# Fitting a minibinder to nucleoside 2-deoxyribosyltransferase

This site on nucleoside 2-deoxyribosyltransferase from Alphaproteobacteria poses a mixed chemical problem: aromatic rings, glycines and charged side chains lie close together, and a 93-residue minibinder has to accommodate them all. Every structure and binding outcome here is a computed prediction, not a measurement.

Target sequence: MYDDLKHGKLNGSYGFLAMKFGDTKLEEFASATIKKSCAEDLGYEIQDVRDIAQAGIIDNILREQIRGCKFAIVDLTHDNPGAYWEAGYAEGLGKPVIYICERNKFSEKKTHFDTNHCTTVLWDSSETEHFRDEFVATVRRSLGQ

Starting binder: MRDRDRELERRLEKIARRILKMFRDRGNDPYFRELMEMFDYAREYPGDSESFKLIRKMAREFHDSPPSLLFAFLFGTFWALLDELRRRRRRRQ

Initially the binder docks through helix 4. Its L69 lies against target D79, P81 and Y84, its F75 and W79 meet target W85, and its D83 pairs with target R63. Below, target residues are always labelled as such. Each design mutates the incumbent, the best binder so far, and is compared with it.

## R60H

R60, in helix 3, has no stable contact with the target. With histidine in its place, the binder is predicted to bind about the same, and the incumbent stays. The pose shifts, but H60 finds no partner either, which probably explains the indifference.

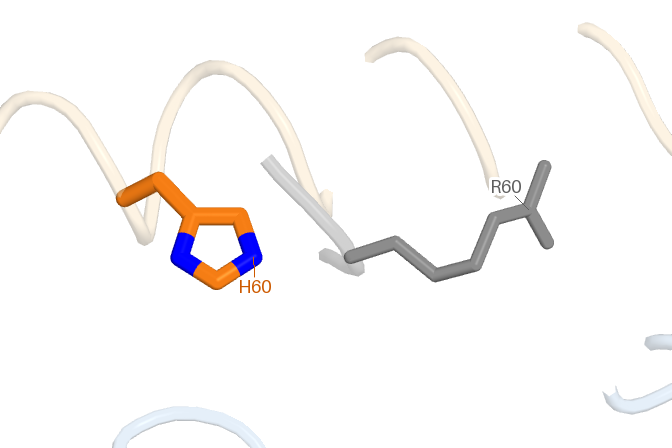
R60H, with the old binder overlaid on the new pose and no target residue near enough to draw; close-ups show old side chains in gray, new ones in orange and target residues in blue. These views use one predicted model apiece and draw its polar contacts as dashes; a bond that most other predictions lack is treated as absent in the text.

## T77K

T77, in helix 4, rests on target G88 and hydrogen-bonds to its backbone. Predicted affinity after T77K stands above the incumbent's, so the mutation is carried forward. Lysine gives up those hydrogen bonds but spans target G88 and G92, while L70 gains target F113. Its long aliphatic stem may suit the flat surface the glycines leave.

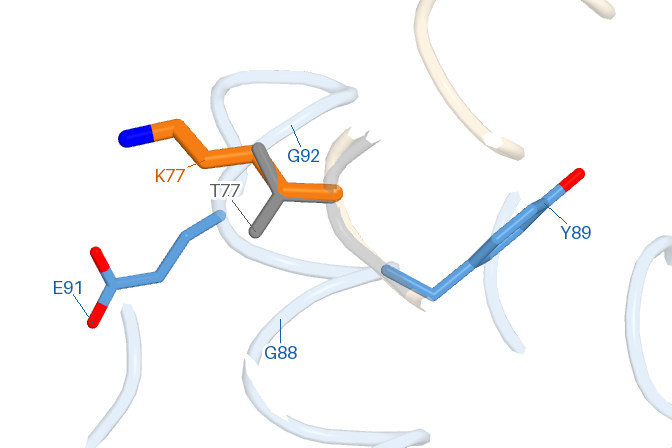
T77K beside target G88, Y89, E91 and G92.

## L70V and F73L

In helix 4, L70 touches target F113, and F73 covers target A87, G88 and E91. Should the binder carry L70V and F73L, its affinity is expected to fall. V70 reaches target H112 and F113, while L73 trades target E91 for F113. The smaller side chains may fill this patch less well, though their effects cannot be separated.

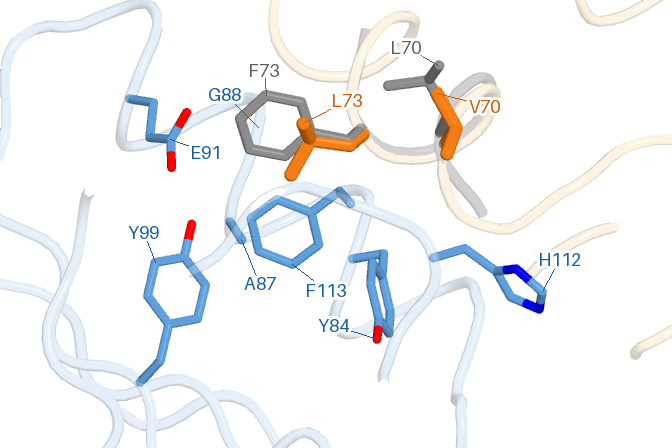
L70V and F73L among target A87, G88, E91, H112 and F113.

## E84G

E84, late in helix 4, only grazes target R67. With glycine there, the binder is predicted to bind worse. G84 makes no lasting contact and the pose moves. Glycine may loosen the helix, or the acid may contribute longer-range attraction.

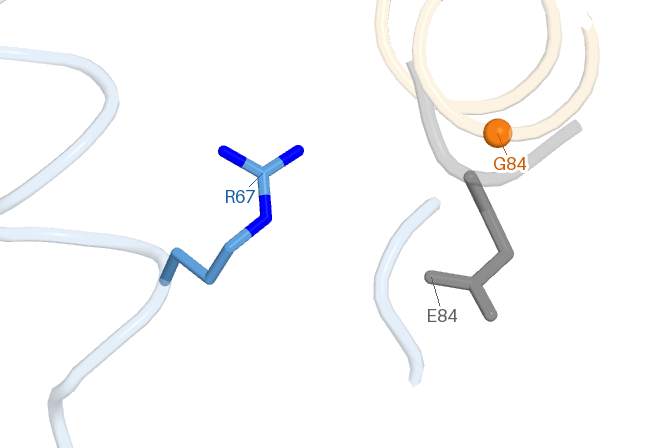
E84G near target R67.

## L81E and R87F

In helix 4, L81 brushes target G92, while R87 forms a salt bridge with target E64 and lies against the like-charged target R67. Modelled affinity after L81E and R87F is below the incumbent's. E81 remains marginal, F87 finds no partner, and L70 leaves target F113. The lost salt bridge is a plausible cause, but either mutation could contribute.

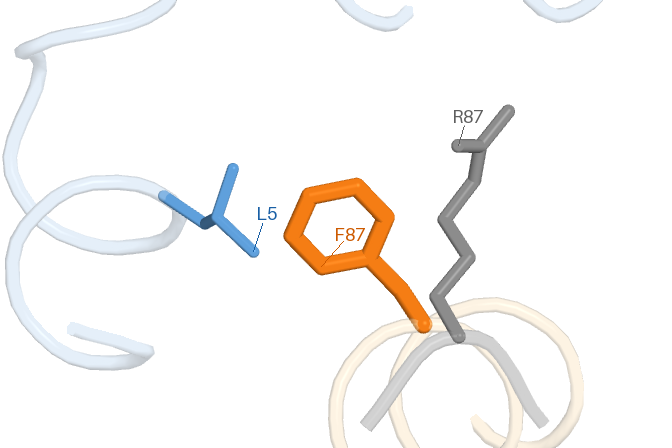
R87F with target L5, the old binder overlaid on the new pose.

## P66I and A80V

P66, in the loop before helix 4, contacts target P81; A80, within that helix, sits against target Y89, G92 and L93. With P66I and A80V, computed affinity falls steeply. I66 loses its contact, and although V80 keeps the same neighbours, the pose shifts and W79 leaves target R63. Valine may be too bulky here, or the loop may need proline's rigidity.

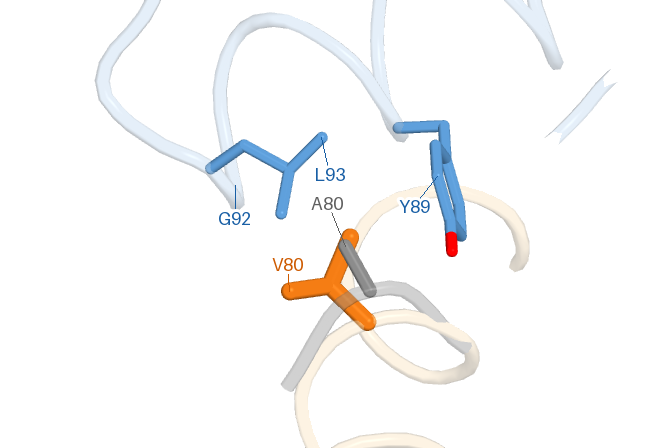
A80V against target Y89, G92 and L93.

## E9Q and A80G

E9, in helix 1, has no regular target partner, whereas A80 faces target Y89, G92 and L93. With E9Q and A80G in place, the binder is predicted to bind far better, and both join T77K in the incumbent.

Q9 stays out of the interface, and G80 only skims its neighbours. Helix 3 now engages: A59 meets target W85, and H63 touches target I58 and makes a backbone hydrogen bond to target W85. Meanwhile W79 leaves target W85, and D83 loses its salt bridge to target R63. Removing a methyl group may let the binder settle more snugly, although no design isolates A80G.

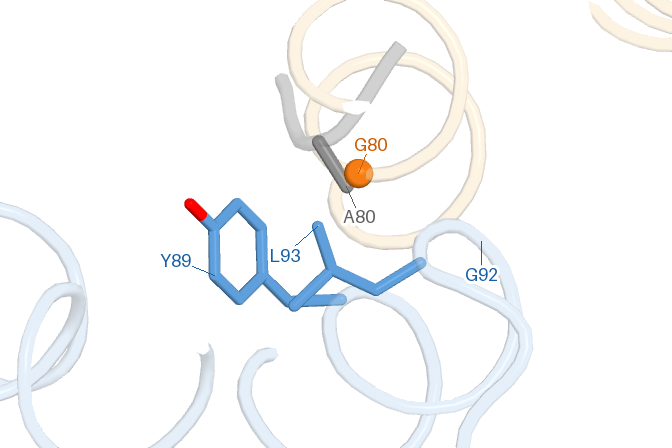
A80G facing target Y89, G92 and L93.

## F75W and K77S

In helix 4, F75 leans on target W85; K77 contacts target G88 and, in this incumbent, forms a salt bridge with target E91. Predicted affinity after F75W and K77S stands far below the incumbent's. W75 retains its partner and S77 hydrogen-bonds to target G88, but the salt bridge goes and helix 3 loses contacts as the pose shifts. Lost charge, added bulk or both could be responsible.

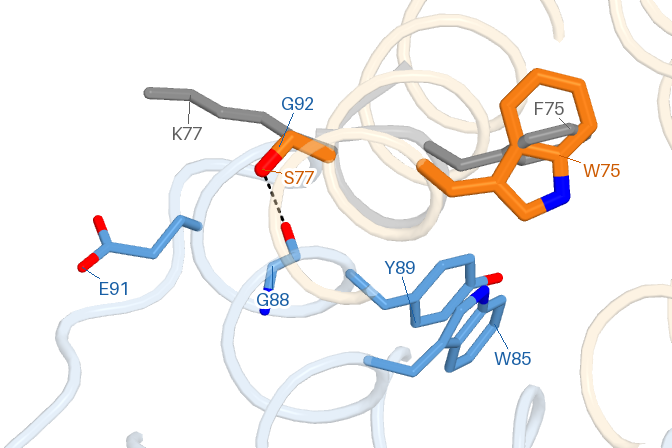
F75W and K77S with target W85, G88, Y89, E91 and G92.

## F62L

F62, in helix 3, lies against target W85. Should it become leucine, affinity is expected to drop sharply. L62 holds no contact, and A59 and H63 also lose interactions with target W85. The phenyl ring probably helps anchor helix 3 on that indole.

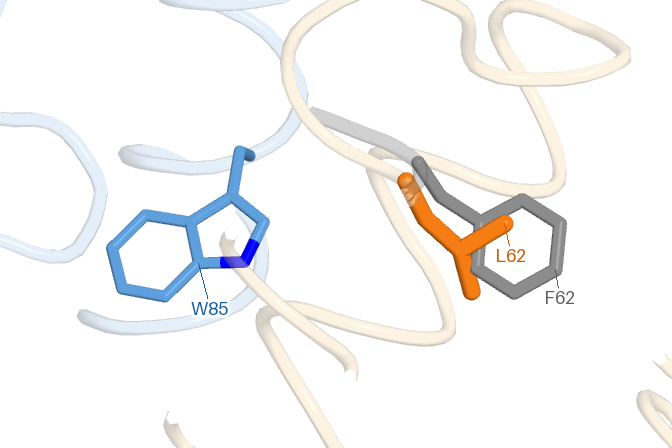
F62L beside target W85.

## F73W

F73 now sits among target A87, G88, E91 and F113. With tryptophan there, the binder is predicted to bind far worse. W73 keeps those neighbours, adds target Y84 and hydrogen-bonds to target Y99, yet A59 and H63 lose contacts. The larger ring seems to make its local gains at the expense of helix 3.

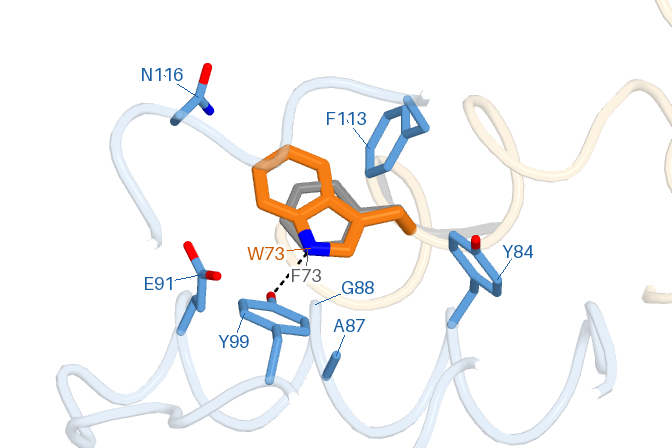
F73W among target Y84, A87, G88, E91, Y99 and F113.

## K77I

K77 lies on target G88 and pairs with target E91. Computed affinity after K77I is far below the incumbent's. Isoleucine preserves the packing and backbone hydrogen bond with target G88, and only the salt bridge disappears. That points to lysine's charge as important in this pose.

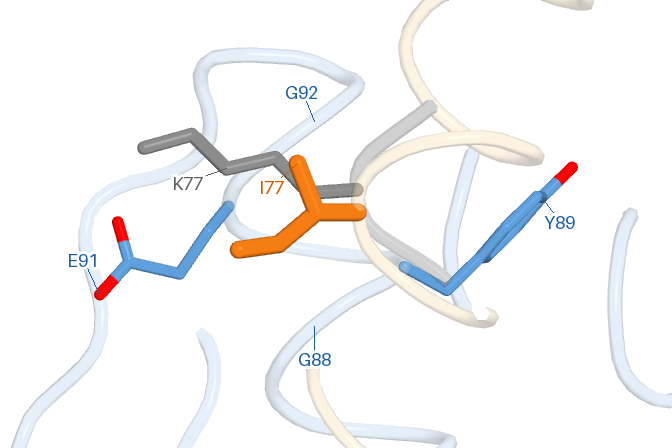
K77I beside target G88, Y89, E91 and G92.

## E84M

E84 now lightly touches target G92 and L93. Should the binder carry E84M, its predicted affinity falls a long way. Methionine settles on target L93, but A59 and H63 lose contacts and R87 approaches the like charge of target R67. As glycine also fared poorly, the acid may help balance nearby positive charges; its faint direct contacts explain little.

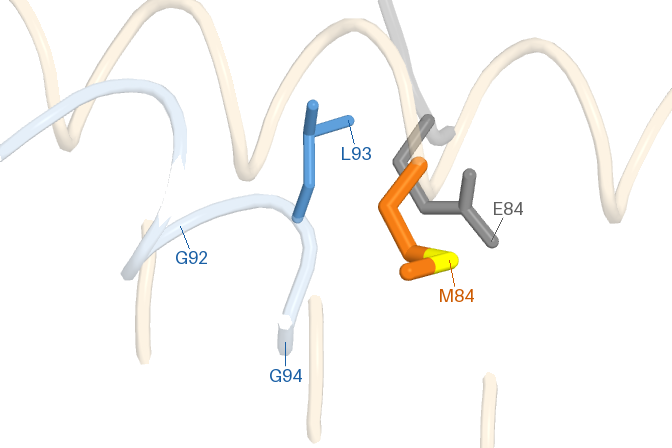
E84M near target G92, L93 and G94.

## L69Q and K77Y

L69, early in helix 4, covers target D79, P81 and Y84, while K77 bridges to target E91. With L69Q and K77Y, modelled binding is much weaker. Q69 hydrogen-bonds to the backbone of target D79 but leaves target P81. Y77 touches target E91 without pairing charges, and helix 3 loses contacts in a shifted pose. The missing lysine could suffice, so glutamine's share is uncertain.

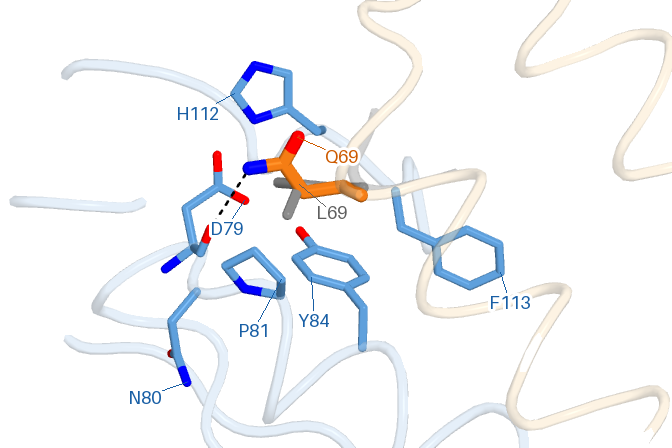
L69Q among target D79, P81, Y84 and H112.

## F73H

F73 occupies the patch formed by target A87, G88, E91 and F113. Predicted affinity after F73H stands below the incumbent's. Histidine hydrogen-bonds to target E91 and touches target Y84, but gives up target F113, and helix 3 contacts slip. Together with the leucine and tryptophan designs, this suggests a preference for phenylalanine's particular size and nonpolar face.

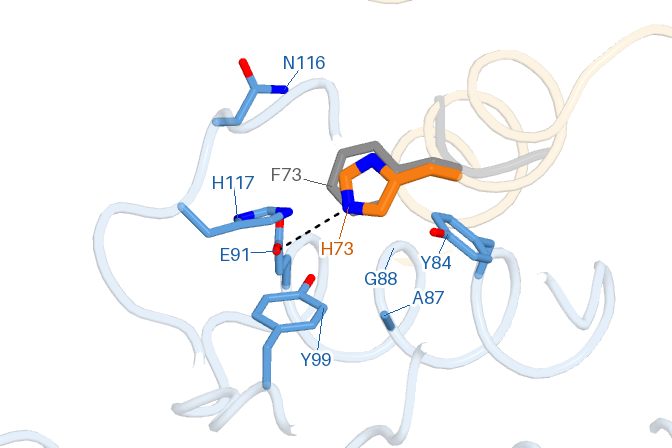
F73H with target Y84, A87, G88, E91 and Y99.

## L69N and A72E

L69 rests on target D79, P81 and Y84, and A72, a turn further along, on target W85. With L69N and A72E, affinity is expected to fall drastically. No reliable pose emerges, so new contacts cannot be assigned. Burying polar groups against these rings may be costly.

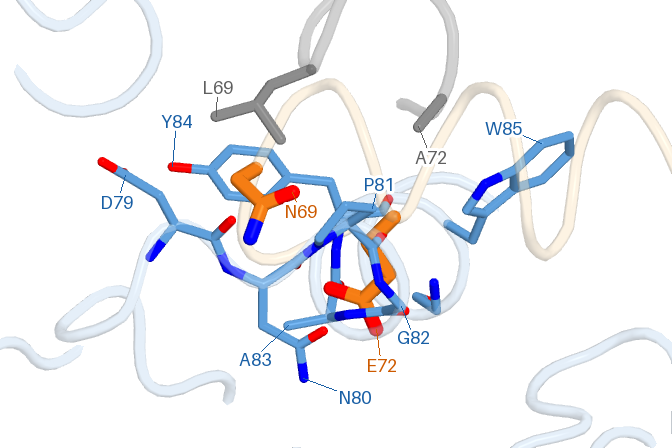
L69N and A72E overlaid on the incumbent's pose, near target D79, P81, Y84 and W85.

## L70H and G80R

L70 contacts target F113, and G80 just reaches target Y89, G92 and L93. With L70H and G80R in place, the binder is predicted to bind far worse. H70 scarcely meets target F113. R80 presses against glycine's former neighbours and hydrogen-bonds to the backbone of target G92, but the pose shifts and helix 3 loses contacts. As with valine, bulk at position 80 is a likely culprit, though not an isolated one.

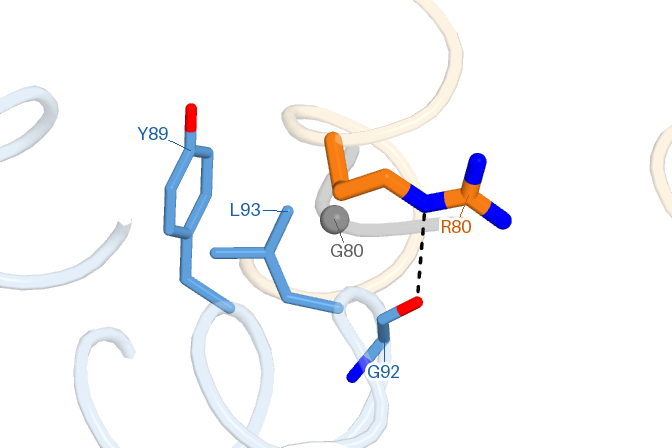
G80R against target Y89, G92 and L93.

## The final design: E9Q, T77K and A80G

The best design overall has a confidently modelled interface and is predicted to bind far better than the starting binder.

Final sequence: MRDRDRELQRRLEKIARRILKMFRDRGNDPYFRELMEMFDYAREYPGDSESFKLIRKMAREFHDSPPSLLFAFLFGKFWGLLDELRRRRRRRQ

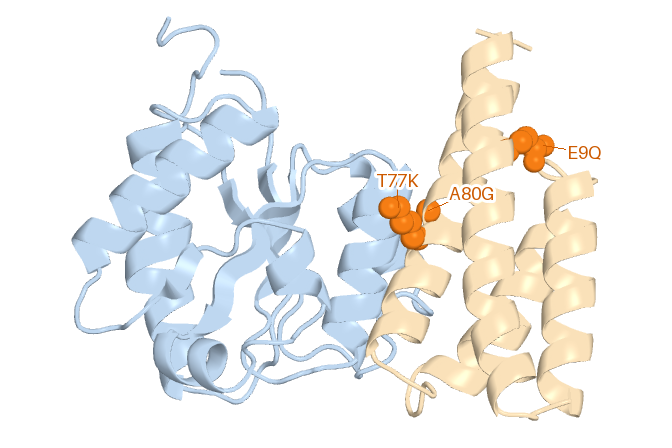
The final complex, with the target in pale blue, the binder in pale orange and E9Q, T77K and A80G as orange spheres.

## What this target wants

The predictions favor helix 4 lying close along target G88 and G92, with helix 3 engaging target I58 and W85. The clearest preferences are phenylalanine at binder position 62 against target W85, phenylalanine at 73 beside target F113, lysine at 77 within reach of target E91, and glutamate at 84. Paired mutations suggest, less firmly, glycine at 80, leucines at 69 and 70, and a small nonpolar residue at 72. W79 and D83 flank target Y89 in the final model, but are untested.

The predictions disfavor an uncharged residue at 77, a larger or more polar ring at 73 and, probably, bulk at 80. A new hydrogen bond or local contact is a poor trade in these models whenever helix 3 loses its hold.